# Strand, loop and helix: a minibinder against a Francisella protein

The target is a helix-turn-helix family protein from Francisella, possibly a single domain of it.

Target sequence: MGITKLTKEFIETRMAELKIKQSHIVSQTGNSKSAISNWVNGVSEPKGQELFRFLKALKLSLIDGEIVKNDYAGIEVPVISTSELNSKSIVDATDSYATREKDVEFIISVNTHNFLFPFGSKLYIKRFNGKEDFKNNMFVVVEDDNKKLKIAKLTFFNESYYISHNSDLTAVELKNIKYKISLVKL

Starting minibinder: GVEVRPHYFEEGDYVDIYLPGNLDNPVDPADLSDEDLEKVLAFLKQDFPDVYERMVEYLRRYRRR

The predicted pose of the binder on its target:
Amino acid sequence: MGITKLTKEFIETRMAELKIKQSHIVSQTGNSKSAISNWVNGVSEPKGQELFRFLKALKLSLIDGEIVKNDYAGIEVPVISTSELNSKSIVDATDSYATREKDVEFIISVNTHNFLFPFGSKLYIKRFNGKEDFKNNMFVVVEDDNKKLKIAKLTFFNESYYISHNSDLTAVELKNIKYKISLVKL
Amino acid sequence: GVEVRPHYFEEGDYVDIYLPGNLDNPVDPADLSDEDLEKVLAFLKQDFPDVYERMVEYLRRYRRR
């Protein structure tokens, strides 16, 4: 099972398991001796790409927000934050996230307050396959003409499909809905 | 944090709740920590209000503190 935080005890145990010393981690990551010492001793935490390289040197992976000991823990998918929804499309995503959840196309990471979903949550997005996937009141993700993403609730009412966004209903055809929200990590 | 999978049914929506890294075994909401439960309830109140109402009643009956 994985952990959600690197501790000095966990890191030292892992180094002992691998029979490696801090100098090996320095050589594998390209980070300074002082940075590696601070991370191993819990003085500071690696972030971003430094975290990825540090975990790789310890033969660890970050999967579904947990640190695990294996090489085949999941697949990497693009991430778009809610602060970027009006300015980026999926193809412009620069961040990635590793997951074991099957058939995930991308992640929406909620980093704005007062968003439809809680701050700090991650939305796991899968392809919407039309009527076979339809369930009344489900959350979907639509692309506009500029490939920008919008989250909406999909309803069937009076023989038509509608998406709702901030209480405004817009008629839609199912073929124009590309994605659904399948899982929420809080 | 905990992970929530919504399921949509004509007679009422429902959610499975999972501890991190274990998507095979949903947990009983009555057994969640206070912190995780607060997050789940806030989410449900906002996005699944009918599930929220049923969850509050369930917790009233079955949660021990």

All structures here are computed, as is every judgment that binding rises, falls or holds steady; none is measured.

## The binder's helix and first strand

The first round makes the substitution Q46->R in the binder's helix, where glutamine hydrogen-bonds to the backbone of target F115 and L116. Our model estimates that it diminishes binding. The variant cannot be placed reliably, so the cause is uncertain, though the longer arginine may fit this site less well.

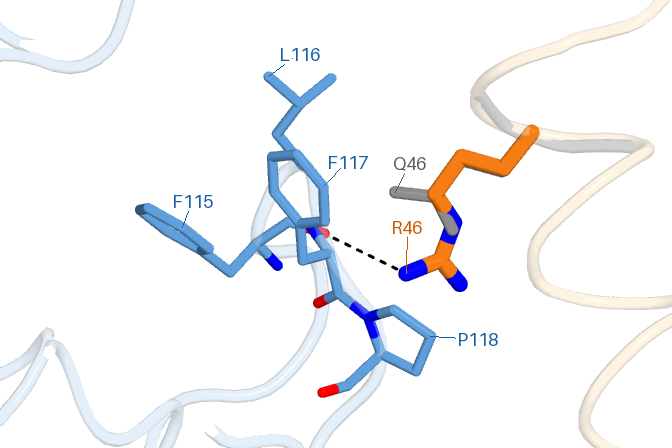
Q46->R beside target F115, L116, F117 and P118, with the old side chain gray, the new one orange and target residues blue. In every panel, a dashed line is a polar contact in that particular model; the description keeps to bonds found in a majority of the models.

V4->I alters a binder strand residue that pairs its backbone with target V184 and rests against target L186. After this substitution, the predicted affinity is about the same. Isoleucine preserves both interactions, probably because it shares valine's nonpolar, beta-branched character. V4 stays.

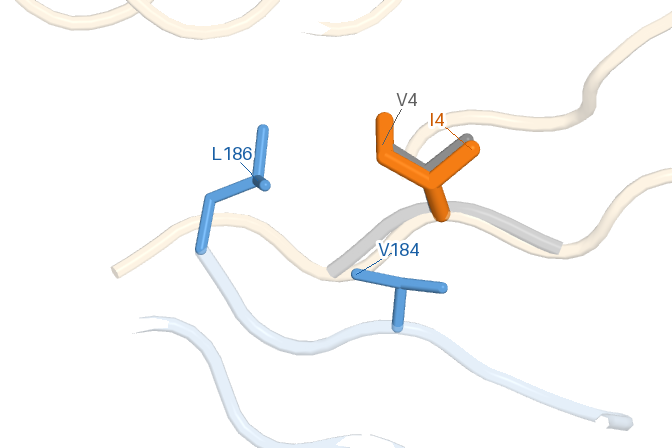
V4->I with target V184 and L186.

F43->A removes a ring from the binder's helix that lies against target F117, P118, V184 and L186. Given this substitution, the model expects greatly diminished binding. No dependable pose emerges, and a methyl group presumably leaves too much of this hydrophobic patch uncovered.

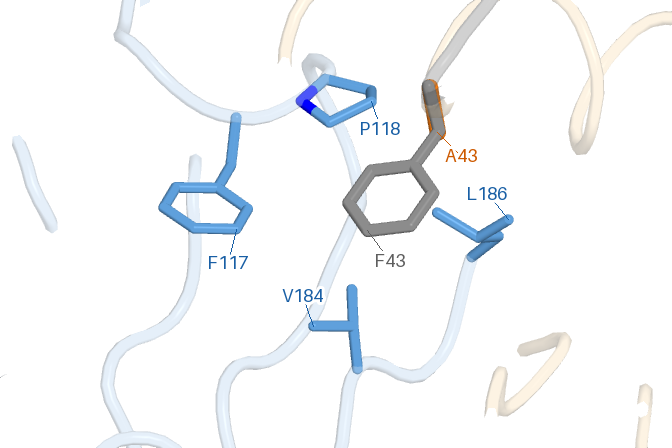
F43->A, overlaid on the earlier design's pose, with target F117, P118, V184 and L186.

R5->Y replaces a binder strand arginine that forms a salt bridge with target E101, touches L183 and lies near the like-charged K126. In silico, the variant's affinity falls far below that of the running best. Its placement is uncertain, but a neutral tyrosine cannot supply the salt bridge, which may explain the loss.

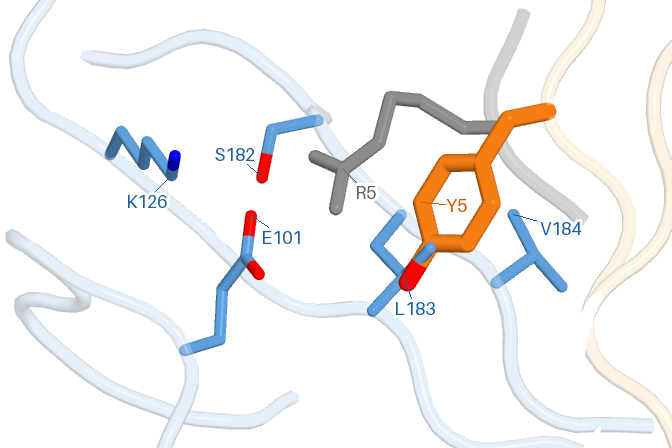
R5->Y, overlaid on the earlier design's pose, with target E101, K126 and L183.

V40->I enlarges a binder helix residue that only grazes target L186. Our model estimates that it sharply weakens binding, and offers no trustworthy pose. So faint a contact does not explain the result; the extra methyl group might disturb the binder's own packing.

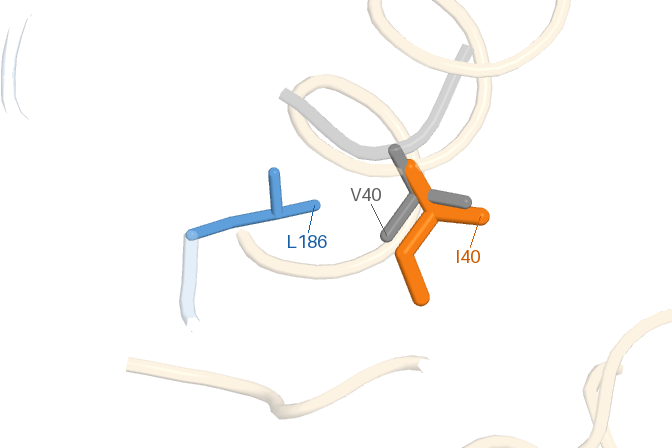
V40->I next to target L186.

## The strand pairing and the binder's loop

P6->L changes a binder strand residue in marginal contact with target S182. After this substitution, the predicted affinity is higher, and the variant becomes the running best. L6 lies against S182 and forms a backbone hydrogen bond with it. Proline has no amide hydrogen to donate, so replacing it plausibly extends the strand pairing. Elsewhere, binder E3 gains a hydrogen bond and packing with target Y124, while binder L23 leaves target L183 and binder F43 leaves target V184.

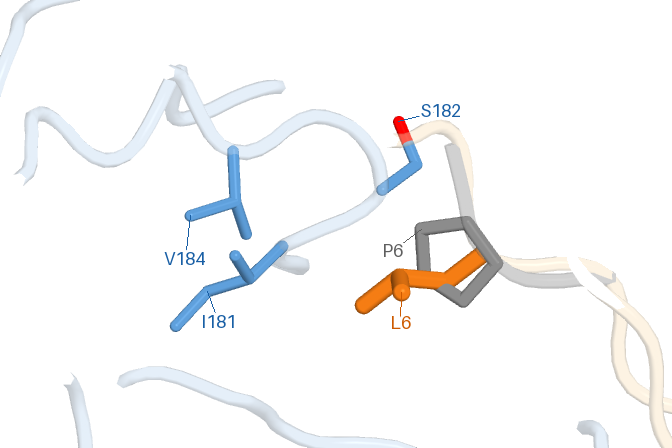
P6->L with target I181, S182 and V184.

P20->Y alters a binder loop proline that sits against target E66. Given this substitution, the model expects much weaker binding. With no credible pose, the reason is open: the loop may need proline's rigidity, or lack room for a large ring.

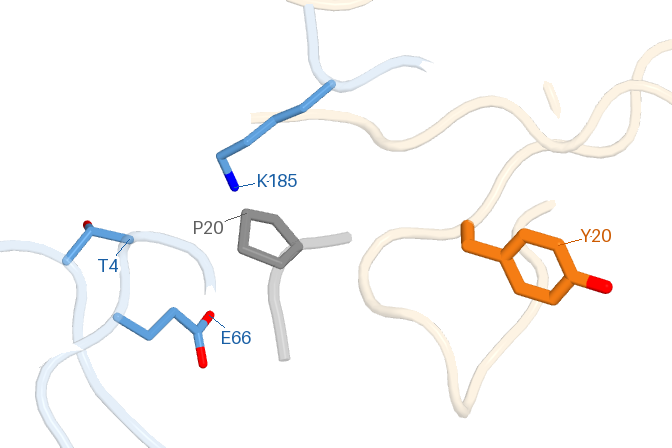
P20->Y, overlaid on the earlier design's pose, with target T4, E66 and K185.

E3->Y replaces a binder strand glutamate that hydrogen-bonds to target Y124, forms a salt bridge with K185 and leans on both. In silico, the variant's affinity improves greatly over the running best, and Y3 is carried forward with L6. The tyrosine lies against target K185 and hydrogen-bonds to the backbone of D64. Glutamate sat close to that acidic residue in the starting design, so relief of repulsion, together with the new bond, may outweigh the lost salt bridge.

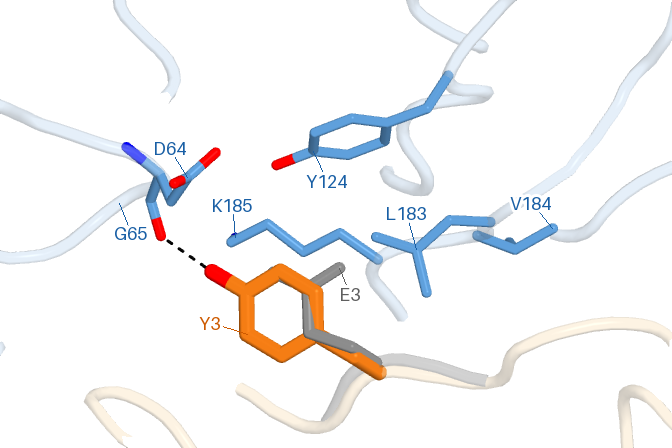
E3->Y with target D64, Y124 and K185.

## Contacts flanking the strand

Q46->R returns, now in a binder carrying Y3 and L6, where glutamine still bonds to the backbone of target F115 and L116. Our model estimates that it leaves binding essentially unchanged, and Q46 stays. Arginine keeps the bond to F115 alone. Binder Y3 gains a hydrogen bond to target Y97, binder P20 meets target G65, and binder G21 trades its bond to target E66 for one to the D64 backbone. The revised strand may help the interface absorb a substitution that was costly earlier.

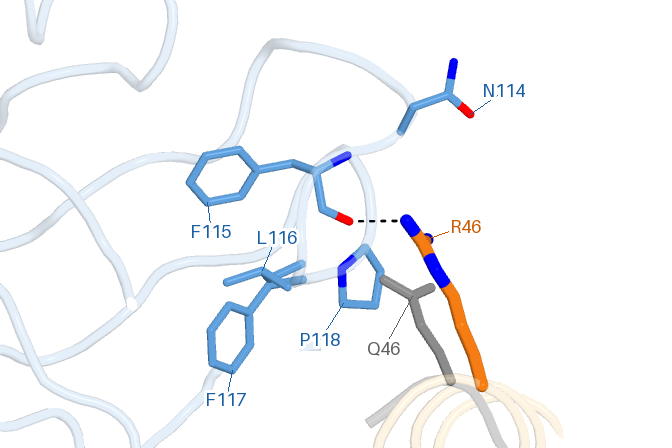
Q46->R with target N114, F115, L116, F117 and P118.

G21->A adds a methyl group to a binder loop residue whose backbone hydrogen-bonds to target E66. After this substitution, the predicted affinity is far lower. Alanine merely brushes E66. That bond also disappeared in the previous round without penalty, so the likelier cause is that the loop needs glycine's small size or backbone freedom.

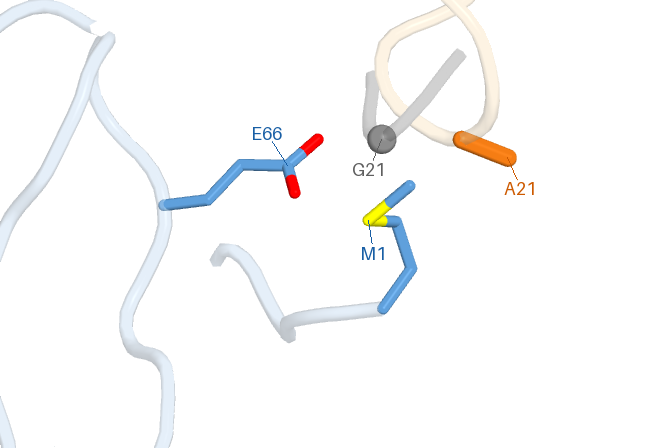
G21->A with target M1 and E66.

V2->A shortens a residue just before the binder's strand that meets target L186 through both backbone pairing and side-chain packing. Given this substitution, the model expects diminished binding. The backbone bond survives but the packing goes, suggesting that nonpolar contact with the target's terminal leucine contributes in its own right.

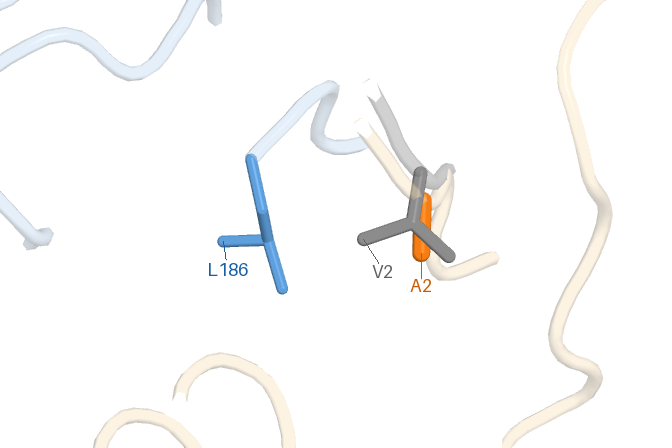
V2->A against target L186.

## The hydrophobic patch and the nearby salt bridge

F43->V puts a small branched side chain in place of the binder's ring, which in the running best touches target F117, P118, V184 and L186. In silico, the variant's affinity declines steeply. Valine still reaches all but V184, so simply touching the patch with a nonpolar group seems insufficient. The ring's breadth probably matters.

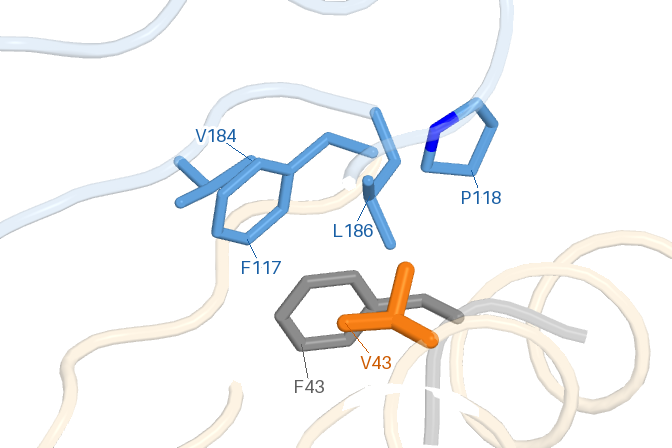
F43->V with target F117, P118, V184 and L186.

F43->K offers the same target patch a long, charged side chain. Our model estimates that it greatly reduces binding. Lysine hydrogen-bonds to the backbone of target L116 but packs only against F117. Binder L6 gains contact with target F139, while binder Y8 loses a bond to that residue's backbone. The new polar contact apparently cannot repay the lost hydrophobic cover.

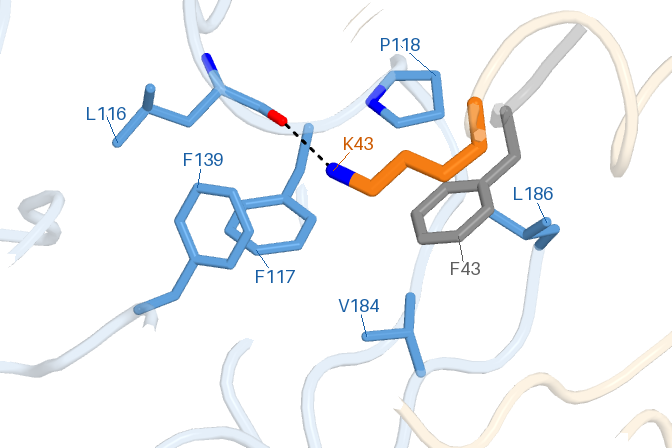
F43->K with target L116, F117, P118, F139, V184 and L186.

R5->H revisits the binder arginine that pairs with target E101 and touches L183. After this substitution, the predicted affinity is much lower, and the complex has no well-defined pose. Histidine is shorter and mostly uncharged at neutral pH. Taken with the tyrosine result, this suggests a need for arginine's reach and positive charge, despite the nearby target K126.

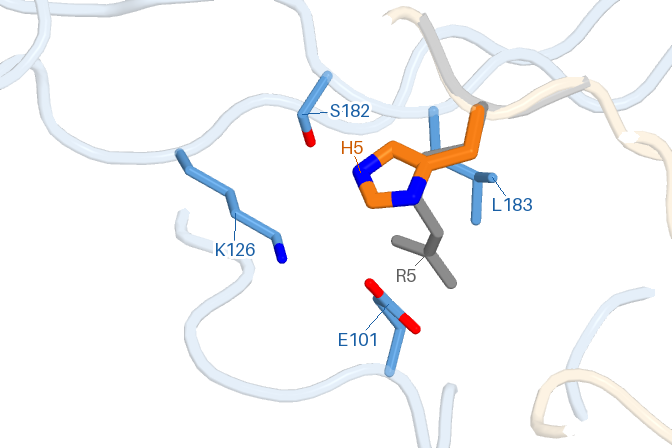
R5->H with target E101, K126, S182 and L183.

## The helix face and the loop

D47->Q changes a binder helix aspartate that rests against target F117. Given this substitution, the model expects improved binding, and Q47 joins Y3 and L6 in the running best. Glutamine hydrogen-bonds to the backbone of target F115 and L116 and nestles against L116 and F139. It is longer, neutral and able to donate hydrogen bonds, which likely suits backbone carbonyls amid nonpolar side chains. Binder Y3 also gains a bond to target Y97, and binder L6 and P20 reach target F139 and G65, respectively. Binder G21 releases target E66.

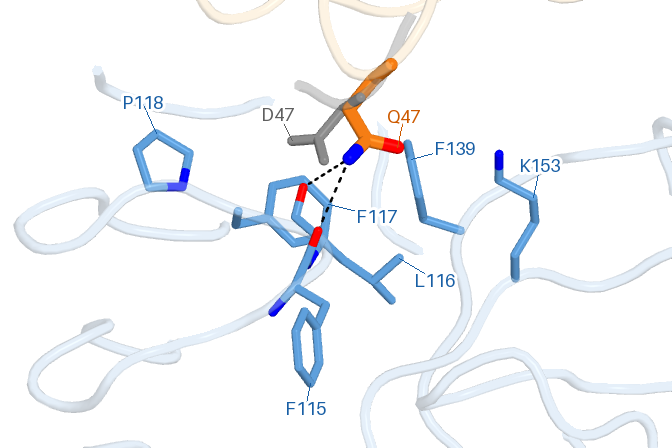
D47->Q with target F115, L116, F117 and F139.

F43->W enlarges the binder's ring, now in contact with target F117, P118 and L186. In silico, the variant's affinity is on par with the running best, so F43 stays. Tryptophan keeps those contacts, adds target F139 and hydrogen-bonds to the L116 backbone. However, binder Q47 loses its own bond to L116, and binder V2 stops packing against target L186, so gains and losses may cancel. Of the residues tried at this position, only the large aromatics hold up.

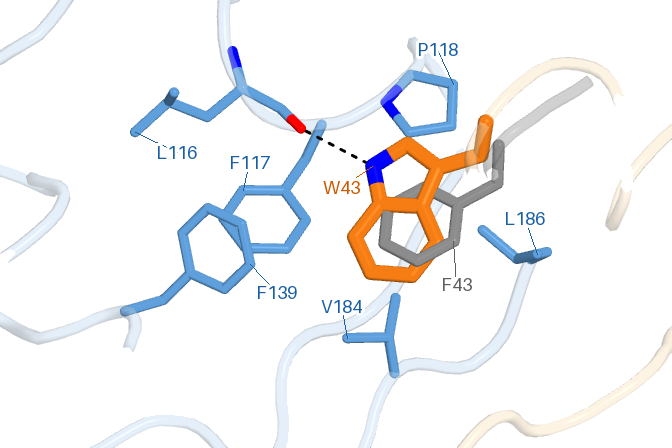
F43->W with target L116, F117, P118, F139 and L186.

L23->P replaces a binder loop leucine that lies against target D64. Our model estimates that it severely diminishes binding. Proline makes no lasting contact with the target. Binder P20 shifts from target G65 to E66, while binder Y3 and L6 lose their contacts with target Y97 and F139, respectively. Proline's constrained backbone may reshape the loop and unsettle the strand as well.

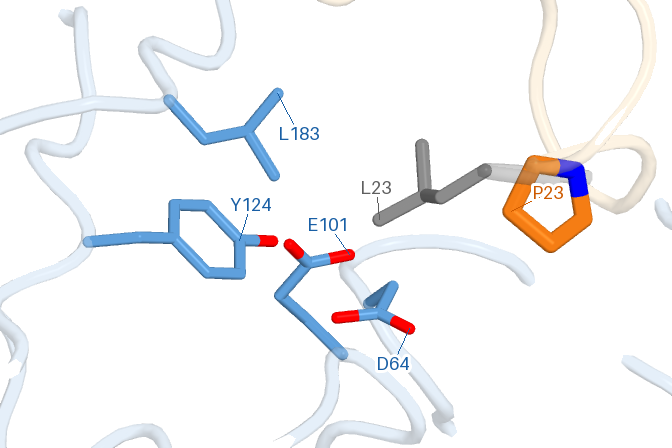
L23->P with target D64, E101, Y124 and L183.

## What the target wants from a binder

The best design overall combines P6->L, E3->Y and D47->Q. It is predicted to bind far better than the starting design, and its interface is modelled with confidence.

Final minibinder: GVYVRLHYFEEGDYVDIYLPGNLDNPVDPADLSDEDLEKVLAFLKQQFPDVYERMVEYLRRYRRR

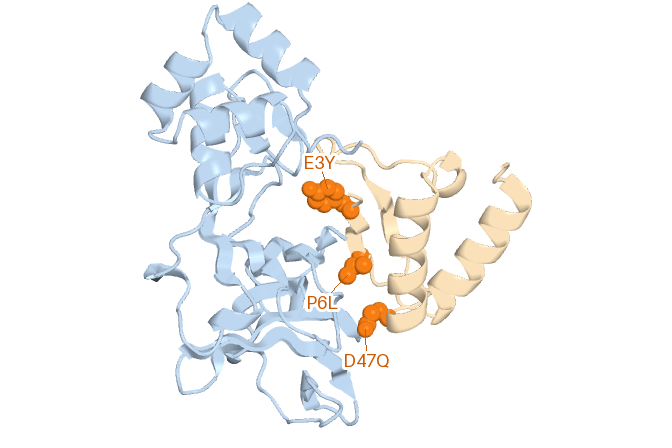
The final complex, with the target pale blue, the binder pale orange and the side chains that differ from the start as orange spheres.

The predictions favor a binder whose positions 2, 4 and 6 pair their backbones with target L186, V184 and S182. Along this stretch they prefer valine to alanine at 2, accept valine or isoleucine at 4, and prefer leucine to proline at 6. Position 3 does better with tyrosine than with an acid near target D64, while position 5 favors arginine, facing target E101, over tyrosine or histidine.

On the binder's helix, they favor a large aromatic at 43 to cover target F117, P118 and L186, and glutamine at 46 and 47 to meet the backbone around target F115. Arginine at 46 is at best neutral. Binder Y8 and F48 also contact the target, around M138 and F139, but their contributions are untested.

The predictions argue against small or charged side chains at 43, against even the modest step from valine to isoleucine at 40, and against disturbing binder P20, G21 and L23, the loop residues that face target D64 and G65.